Mutating a minibinder against a CMP/dCMP-type deaminase

The target is a CMP/dCMP-type deaminase domain-containing protein from Candidatus Borkfalkia.

Target sequence: MTYAQMLALARSLLRPKQYSEYFSAGYVAAVLEGANGRYYTGVNIDLACGLGFCAERSAASAMITDGEVRVRRIVCVDSDGSLMTPCGSCREFLFQLSPENARAEFLVGEDPPRTVPLSQFLPYPWQAGREQKDDR

Starting binder sequence: GERLKRELARLVERIREIIRDMSDPVEGAYRLKRAIEEALERVGPEASEELRMVFRKEILKLSMAPSYSDDQLRQIFVQVHRKFRWALAQL

The two are predicted to dock like this:
Amino acid sequence: MTYAQMLALARSLLRPKQYSEYFSAGYVAAVLEGANGRYYTGVNIDLACGLGFCAERSAASAMITDGEVRVRRIVCVDSDGSLMTPCGSCREFLFQLSPENARAEFLVGEDPPRTVPLSQFLPYPWQAGREQKDDR
Amino acid sequence: GERLKRELARLVERIREIIRDMSDPVEGAYRLKRAIEEALERVGPEASEELRMVFRKEILKLSMAPSYSDDQLRQIFVQVHRKFRWALAQL
Repeated sequence: MTYAQMLALARSLLRPKQYSEYFSAGYVAAVLEGANGRYYTGVNIDLACGLGFCAERSAASAMITDGEVRVRRIVCVDSDGSLMTPCGSCREFLFQLSPENARAEFLVGEDPPRTVPLSQFLPYPWQAGREQKDDR
Repeated sequence: GERLKRELARLVERIREIIRDMSDPVEGAYRLKRAIEEALERVGPEASEELRMVFRKEILKLSMAPSYSDDQLRQIFVQVHRKFRWALAQL
């Protein structure tokens, strides 16, 4: 898929709804391209108790189930259809799946497509500090 | 109707202001909770059951503020603002 196709798919997944007193979903959507060339989709999960799941994590869980942990490209959209950057916990999550995910590209602009790699959002991952300790 | 739309628009703006101006996220969470509670009381009879669930769920989540780190609270605030912006857009 092109970035335009990934973005259209992500926007089509938006289905904001409050399902119960404790649960809503579909306010944010993500499309991931795995290194295997397959695409995975997810929406956010929002719980009254706890943080729930970001859309990227939901999509990545399907990718992991398929045996892939490496991400090439990511598109994430808010409920108004605008592009989103990943939250801090999703940045750490993706990096910990594989060090290669430092190069995963996030769509941050349209026409022309503009991307930012995960490494620019998370220049100092938790693992970097741990690896320094292990080297000592 | 128009009263519901006006009250939601006022709430959305108030949420934005609290998030912008807070220095302590736990205190900010309690200010958000109070603003949402007051808005629910003003619009309760006119709001759909689904909308009332949105209010109650966000109030409940914000009541748990001491259980979260500052970064987690900031994520929660973005989610709270998103929910009410969406609710307003449906009116």

Every structure and outcome here is a computer prediction, with nothing measured in the lab.

1. We begin with V80A. The binder's V80, in helix 4, has no lasting contact with the target. With V80A, the modelled complex seems more tightly bound. A80 makes no lasting contact either, but elsewhere binder M64 now meets target C49 and binder R85 forms a salt bridge with target D80, while binder L60 and Y68 lose their packing against target A48 and G50. The smaller side chain may let the helices settle differently. This mutant becomes the running best.

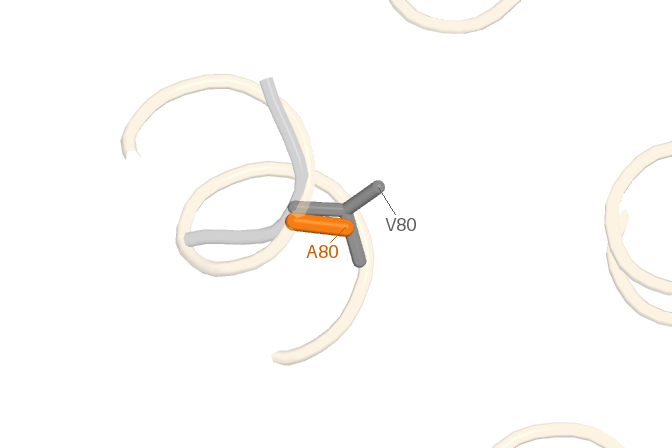
V80A, with no target residue near enough to draw; close-ups show the old side chain in gray, the new in orange and target residues in blue. Throughout, dashed lines are the polar contacts of just the one model drawn; the text follows the consensus of the predictions, so the two can differ.

2. V54S+K57P+L60F changes helix 3. Binder V54 touches target Q18, and binder L60 touches target Y22. Binder K57 lies against target E21, Y22, D46, L47 and A48, forming a salt bridge with D46. Predicted binding after these mutations is much weaker, and the binder has no reliable placement. Proline disrupts a helix's backbone hydrogen bonding, so K57P is a suspect, though the three effects cannot be separated.

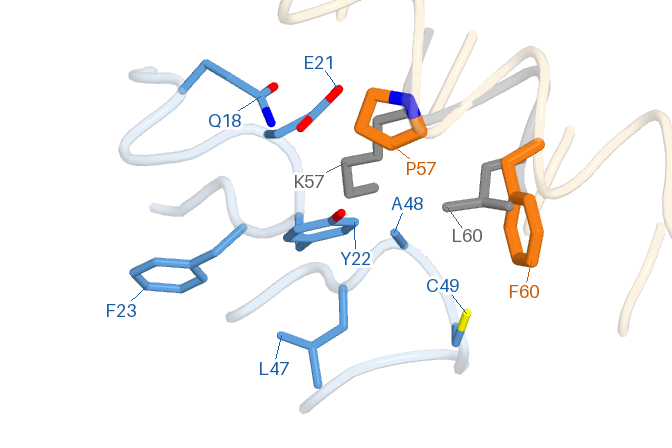
K57P and L60F near target Q18, E21, Y22, F23, L47, A48 and C49.

3. W86Y shrinks an aromatic side chain in helix 4 that rests against target P16 and Y27. Computed binding affinity following W86Y turns out about unchanged. Y86 keeps both contacts and adds target S79, while binder R85 loses its salt bridge to target D80. A single ring apparently covers this patch about as well as two. The running best keeps W86.

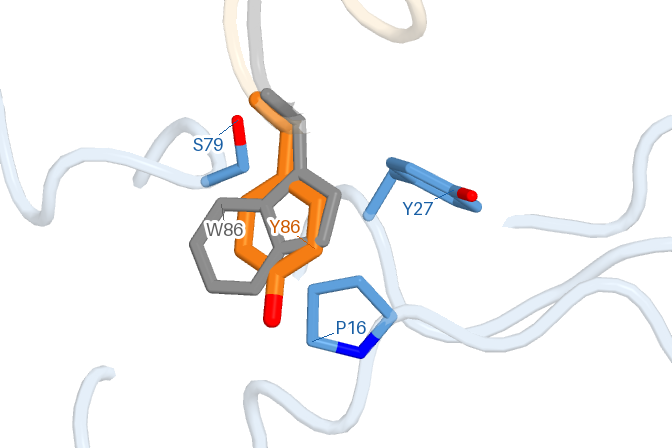
W86Y beside target P16, Y27 and S79.

4. Next comes R82F. Binder R82, in helix 4, lies along target Y27, V28 and D78 and forms a salt bridge with D78. R82F is predicted to leave the binder holding the target far less tightly. No dependable bound arrangement emerges. Phenylalanine offers nonpolar surface but cannot pair with an aspartate, which likely accounts for the loss.

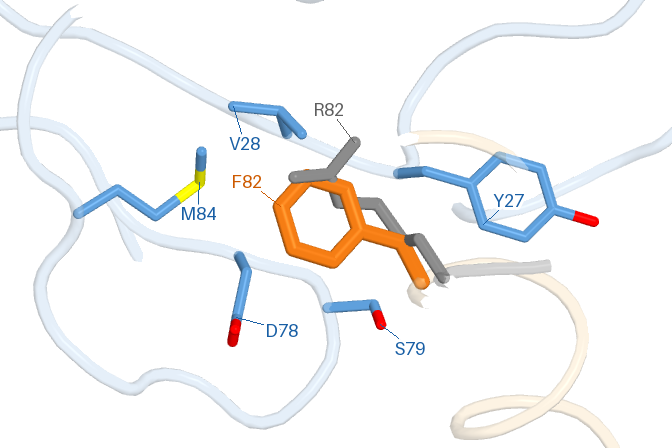
R82F beside target Y27, V28, D78, S79 and M84.

5. R20E reverses a charge in the binder's helix 1, where R20 has no persistent target contact. Here's the takeaway for R20E: predicted binding holds about steady. E20 also stays out of the interface, which is presumably why its charge matters little. The running best is unchanged.

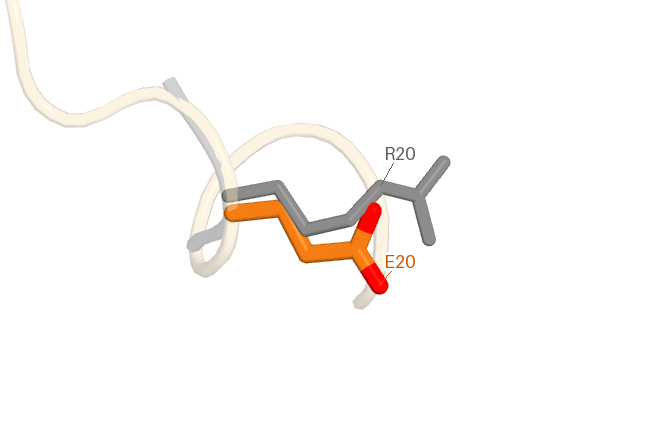
R20E, with no target residue close enough to be shown.

6. R82L puts an aliphatic side chain in place of the arginine that touches target Y27 and V28 and pairs with D78. With R82L, the predicted complex seems more loosely bound. The binder's position becomes uncertain. The penalty is smaller than with phenylalanine, but both replacements remove the positive charge, suggesting that nonpolar contact alone is insufficient.

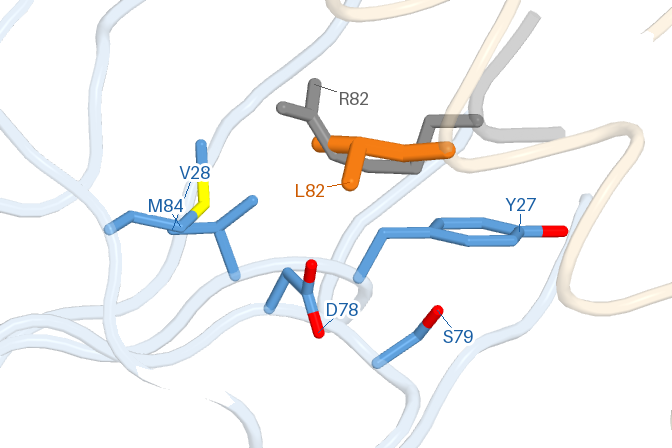
R82L with target Y27, V28, D78, S79 and M84 around it.

7. Now consider E50D+K57R+Y68F. Binder E50, in helix 3, leans on target Q18 and hydrogen-bonds to its backbone. Binder K57 sits in the patch around target Y22 and D46, and the binder's loop residue Y68 hydrogen-bonds to the backbone of target G50. Binding after this combination is predicted to be weaker, with no trustworthy geometry to inspect. Even conservative changes alter something: aspartate is shorter, arginine is bulkier and phenylalanine lacks the hydroxyl. Any of these could contribute.

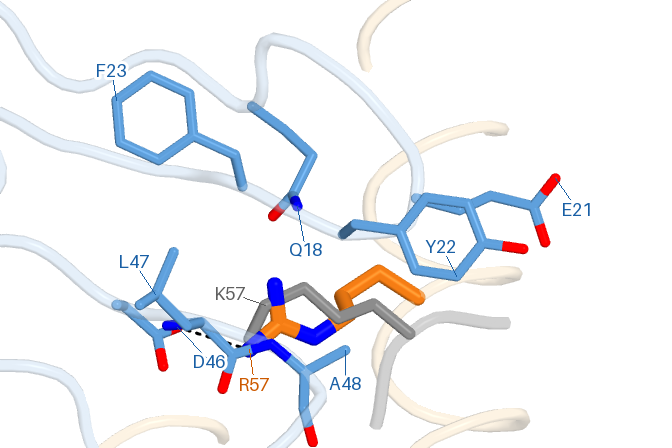
K57R among target Q18, E21, Y22, F23, D46, L47 and A48.

8. E50P+Y68F+R82H alters three polar contacts: binder E50 to the backbone of target Q18, binder Y68 to the backbone of target G50, and binder R82 to target D78. Modelled affinity following these mutations turns out far lower, and the docking is unresolved. Proline may distort helix 3, and histidine is shorter than arginine and usually uncharged. The blame cannot be assigned to one mutation.

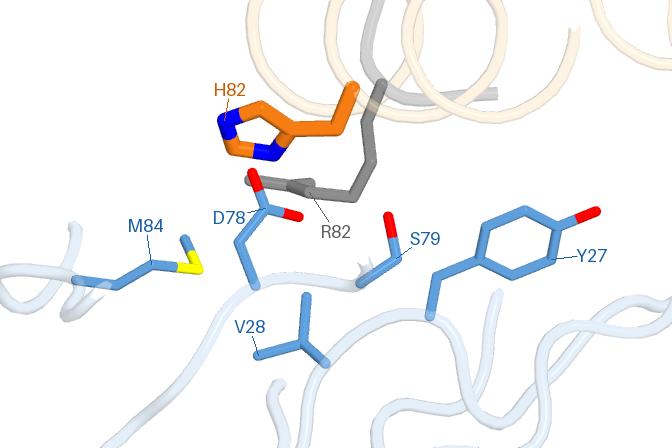
R82H near target Y27, V28, D78, S79 and M84.

9. In L60K+M64F+R85K, the outgoing residues are helix 3's L60 and M64, touching target Y22 and C49 respectively, and helix 4's R85, paired with target D80. This trio is expected to leave the binder holding the target about as tightly. K60 touches target Y22 and A48 and gains a salt bridge with E21. F64 keeps the C49 contact, but K85 has no stable partner. Binder M53 also reaches target Y19, and binder R56 packs against target E21. Gains and losses may cancel, and the running best stays as it is.

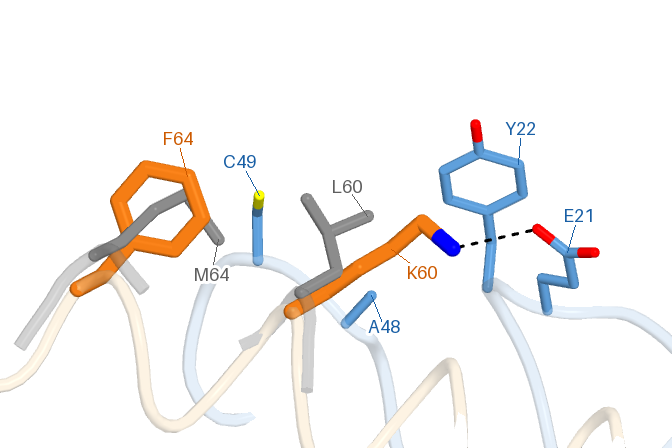
L60K and M64F beside target E21, Y22, A48 and C49.

10. R82V places a short, branched residue where binder R82 spans target Y27, V28 and D78. The takeaway for R82V is that computed binding deteriorates sharply. The binder cannot be placed with confidence. Valine has neither arginine's reach nor its charge, and it is less comfortable in a helix than leucine, which may explain why it fares worse than R82L.

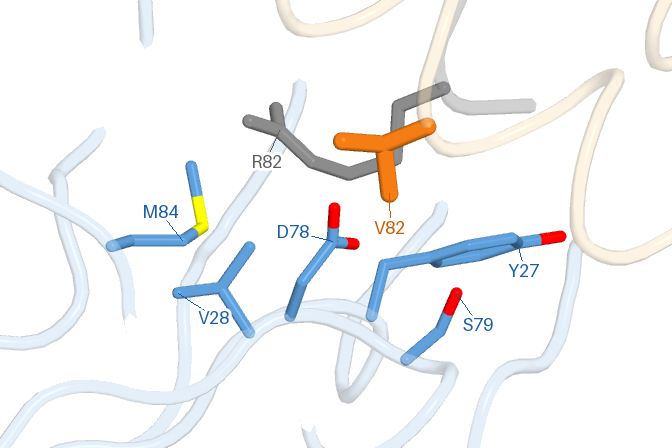
R82V facing target Y27, V28, D78, S79 and M84.

11. M53H+R56H+L60F changes three successive turns of helix 3. Binder M53 lies across target Q18, S20 and E21, binder R56 forms a salt bridge with E21, and binder L60 meets target Y22. With these mutations, the modelled complex seems much more loosely bound, and its arrangement is unclear. Three rings may fit this surface less readily than flexible chains, and the charge pairing with E21 is probably lost.

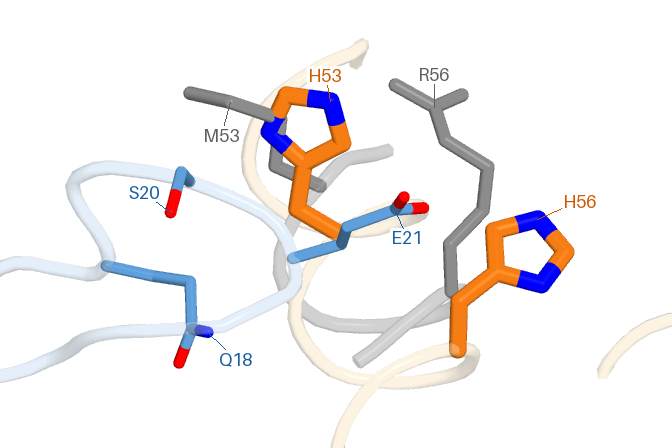
M53H and R56H next to target Q18, S20 and E21.

12. E50L+R56P+R85K replaces binder E50, which hydrogen-bonds to target Q18, along with binder R56 and R85, which pair with target E21 and D80. Predicted binding after this set is far weaker. No reliable complex is available to explain it. Plausibly, losing polar contacts and putting proline inside helix 3 both hurt, but this mutant isolates neither.

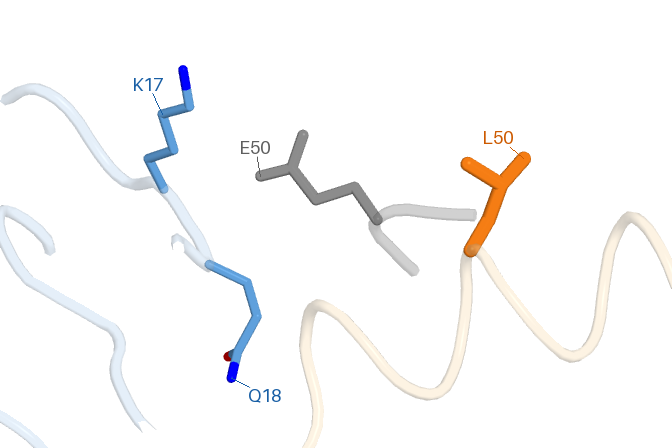
E50L near target K17 and Q18, with the mutant overlaid on the earlier design's pose.

13. E50V+L60M+R82F puts nonpolar residues at the binder's contacts with target Q18 (E50), Y22 (L60) and Y27, V28 and D78 (R82). Binding affinity following these mutations is computed to be much lower, again without a well-defined placement. R82F alone already carries a large penalty, so we learn little about the other two.

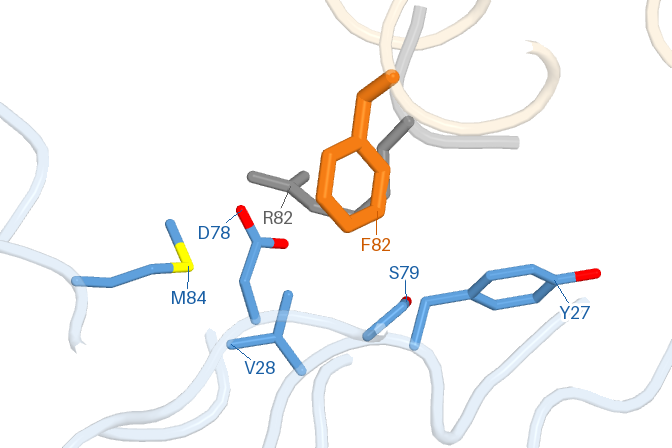
R82F of the triple mutant, shown with target Y27, V28, D78, S79 and M84.

14. V54Y enlarges a small helix 3 side chain that touches target Q18. In the prediction, V54Y leaves the binder holding the target much less tightly. Where the binder sits is no longer clear. A likely reason is crowding, since a tyrosine ring needs considerably more room beside Q18 than valine does.

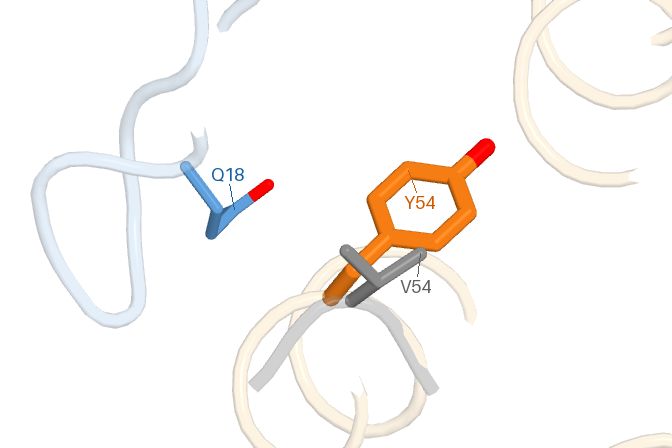
V54Y next to target Q18.

15. R85I replaces the helix 4 arginine that forms a salt bridge with target D80. The takeaway for R85I: predicted binding deteriorates. I85 makes no sustained target contact. The lost salt bridge may be only part of the reason, because mutants 3 and 9 lose it without a net penalty. Both retain a positive charge here, which may suit the nearby target D78 and D80.

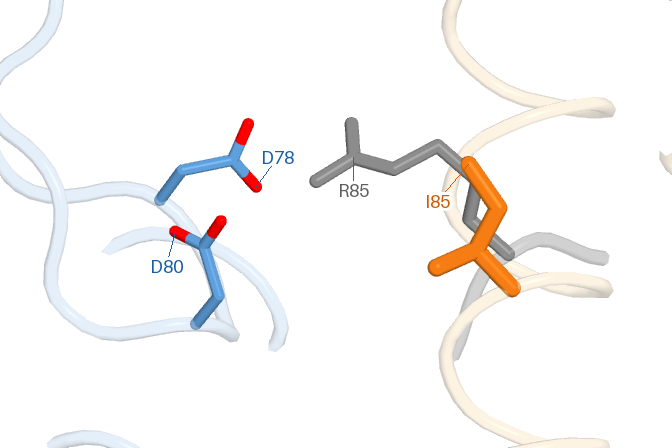
R85I near target D78 and D80.

16. R20E+K57M+W86Y combines three sites. Binder R20 is outside the interface, and binder W86 rests on target P16 and Y27. Binder K57 touches target E21, Y22, D46, L47 and A48, with a salt bridge to D46. With this combination, the predicted complex seems far more tightly bound. E20 remains uninvolved and Y86 keeps both contacts. M57 gives up the salt bridge but retains the packing and adds target F23. Elsewhere, binder Q79 reaches target D46, binder K61 loses backbone hydrogen bonds to target L47 and G50, and binder Q72 leaves target L51. Since R20E and W86Y are each about neutral alone, K57M is the likeliest cause, although it is not tested separately. Methionine may fill this largely nonpolar patch without the cost of burying a charge. All three mutations enter the running best.

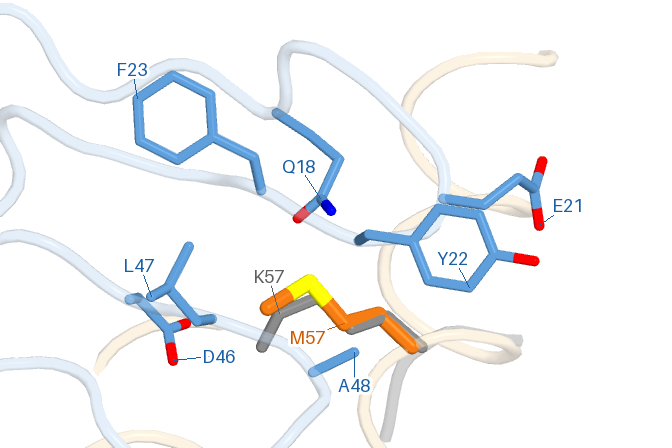
K57M among target Q18, E21, Y22, F23, D46, L47 and A48.

17. E50L is now made alone on the new running best, where binder E50 still lies against target Q18 and hydrogen-bonds to its backbone. Binding after E50L is predicted to be much weaker. L50 only grazes Q18, though binder Y86 gains contact with target S79. Leucine's side chain cannot hydrogen-bond, so glutamate's reach and polar tip together probably anchor this end of helix 3. The mutation is not kept.

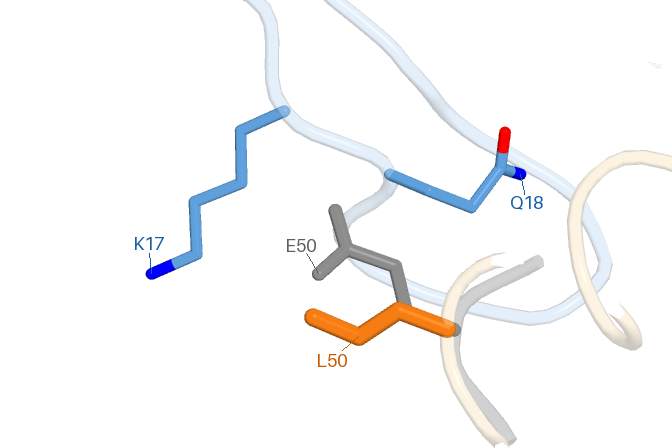
E50L beside target K17 and Q18.

The best design overall is mutant 16, which carries R20E+K57M+V80A+W86Y. Its interface is modelled with confidence, and it is predicted to bind far better than the starting binder.

Final binder sequence: GERLKRELARLVERIREIIEDMSDPVEGAYRLKRAIEEALERVGPEASEELRMVFRMEILKLSMAPSYSDDQLRQIFVQAHRKFRYALAQL

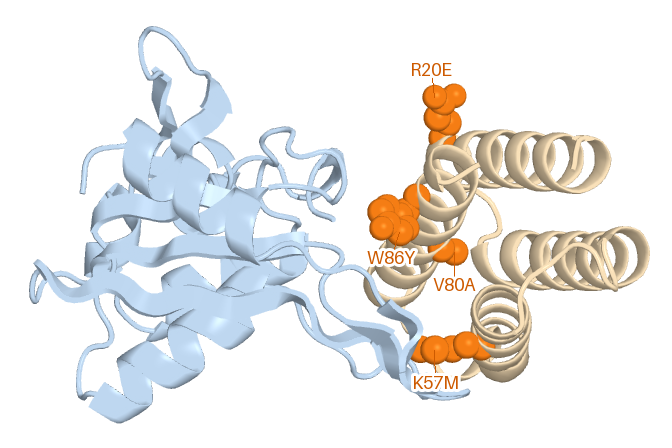
The whole final complex, with the target pale blue, the binder pale orange and the side chains that differ from the start as orange spheres.

The predictions favor an interface carried by helices 3 and 4. On helix 3, they favor glutamate at binder position 50 and a compact residue such as valine at 54, both against target Q18. Methionine at 57 appears to suit the patch around target Y22, F23, L47 and A48. Binder M53 and R56 meet target E21 and are reasonable to keep, though they change only in combinations.

On helix 4, the predictions favor arginine at binder position 82, packed against target Y27 and V28 and paired with D78. They also favor a positive residue at 85, tryptophan or tyrosine at 86 against target P16 and Y27, and alanine over valine at 80. Binder K61 and K83 form salt bridges with target D46, but their importance is untested.

The changes to avoid, as far as these predictions go, are nonpolar replacements at binder positions 50, 82 and 85, a bulky ring at 54 and, on evidence from combined mutations only, proline in helix 3.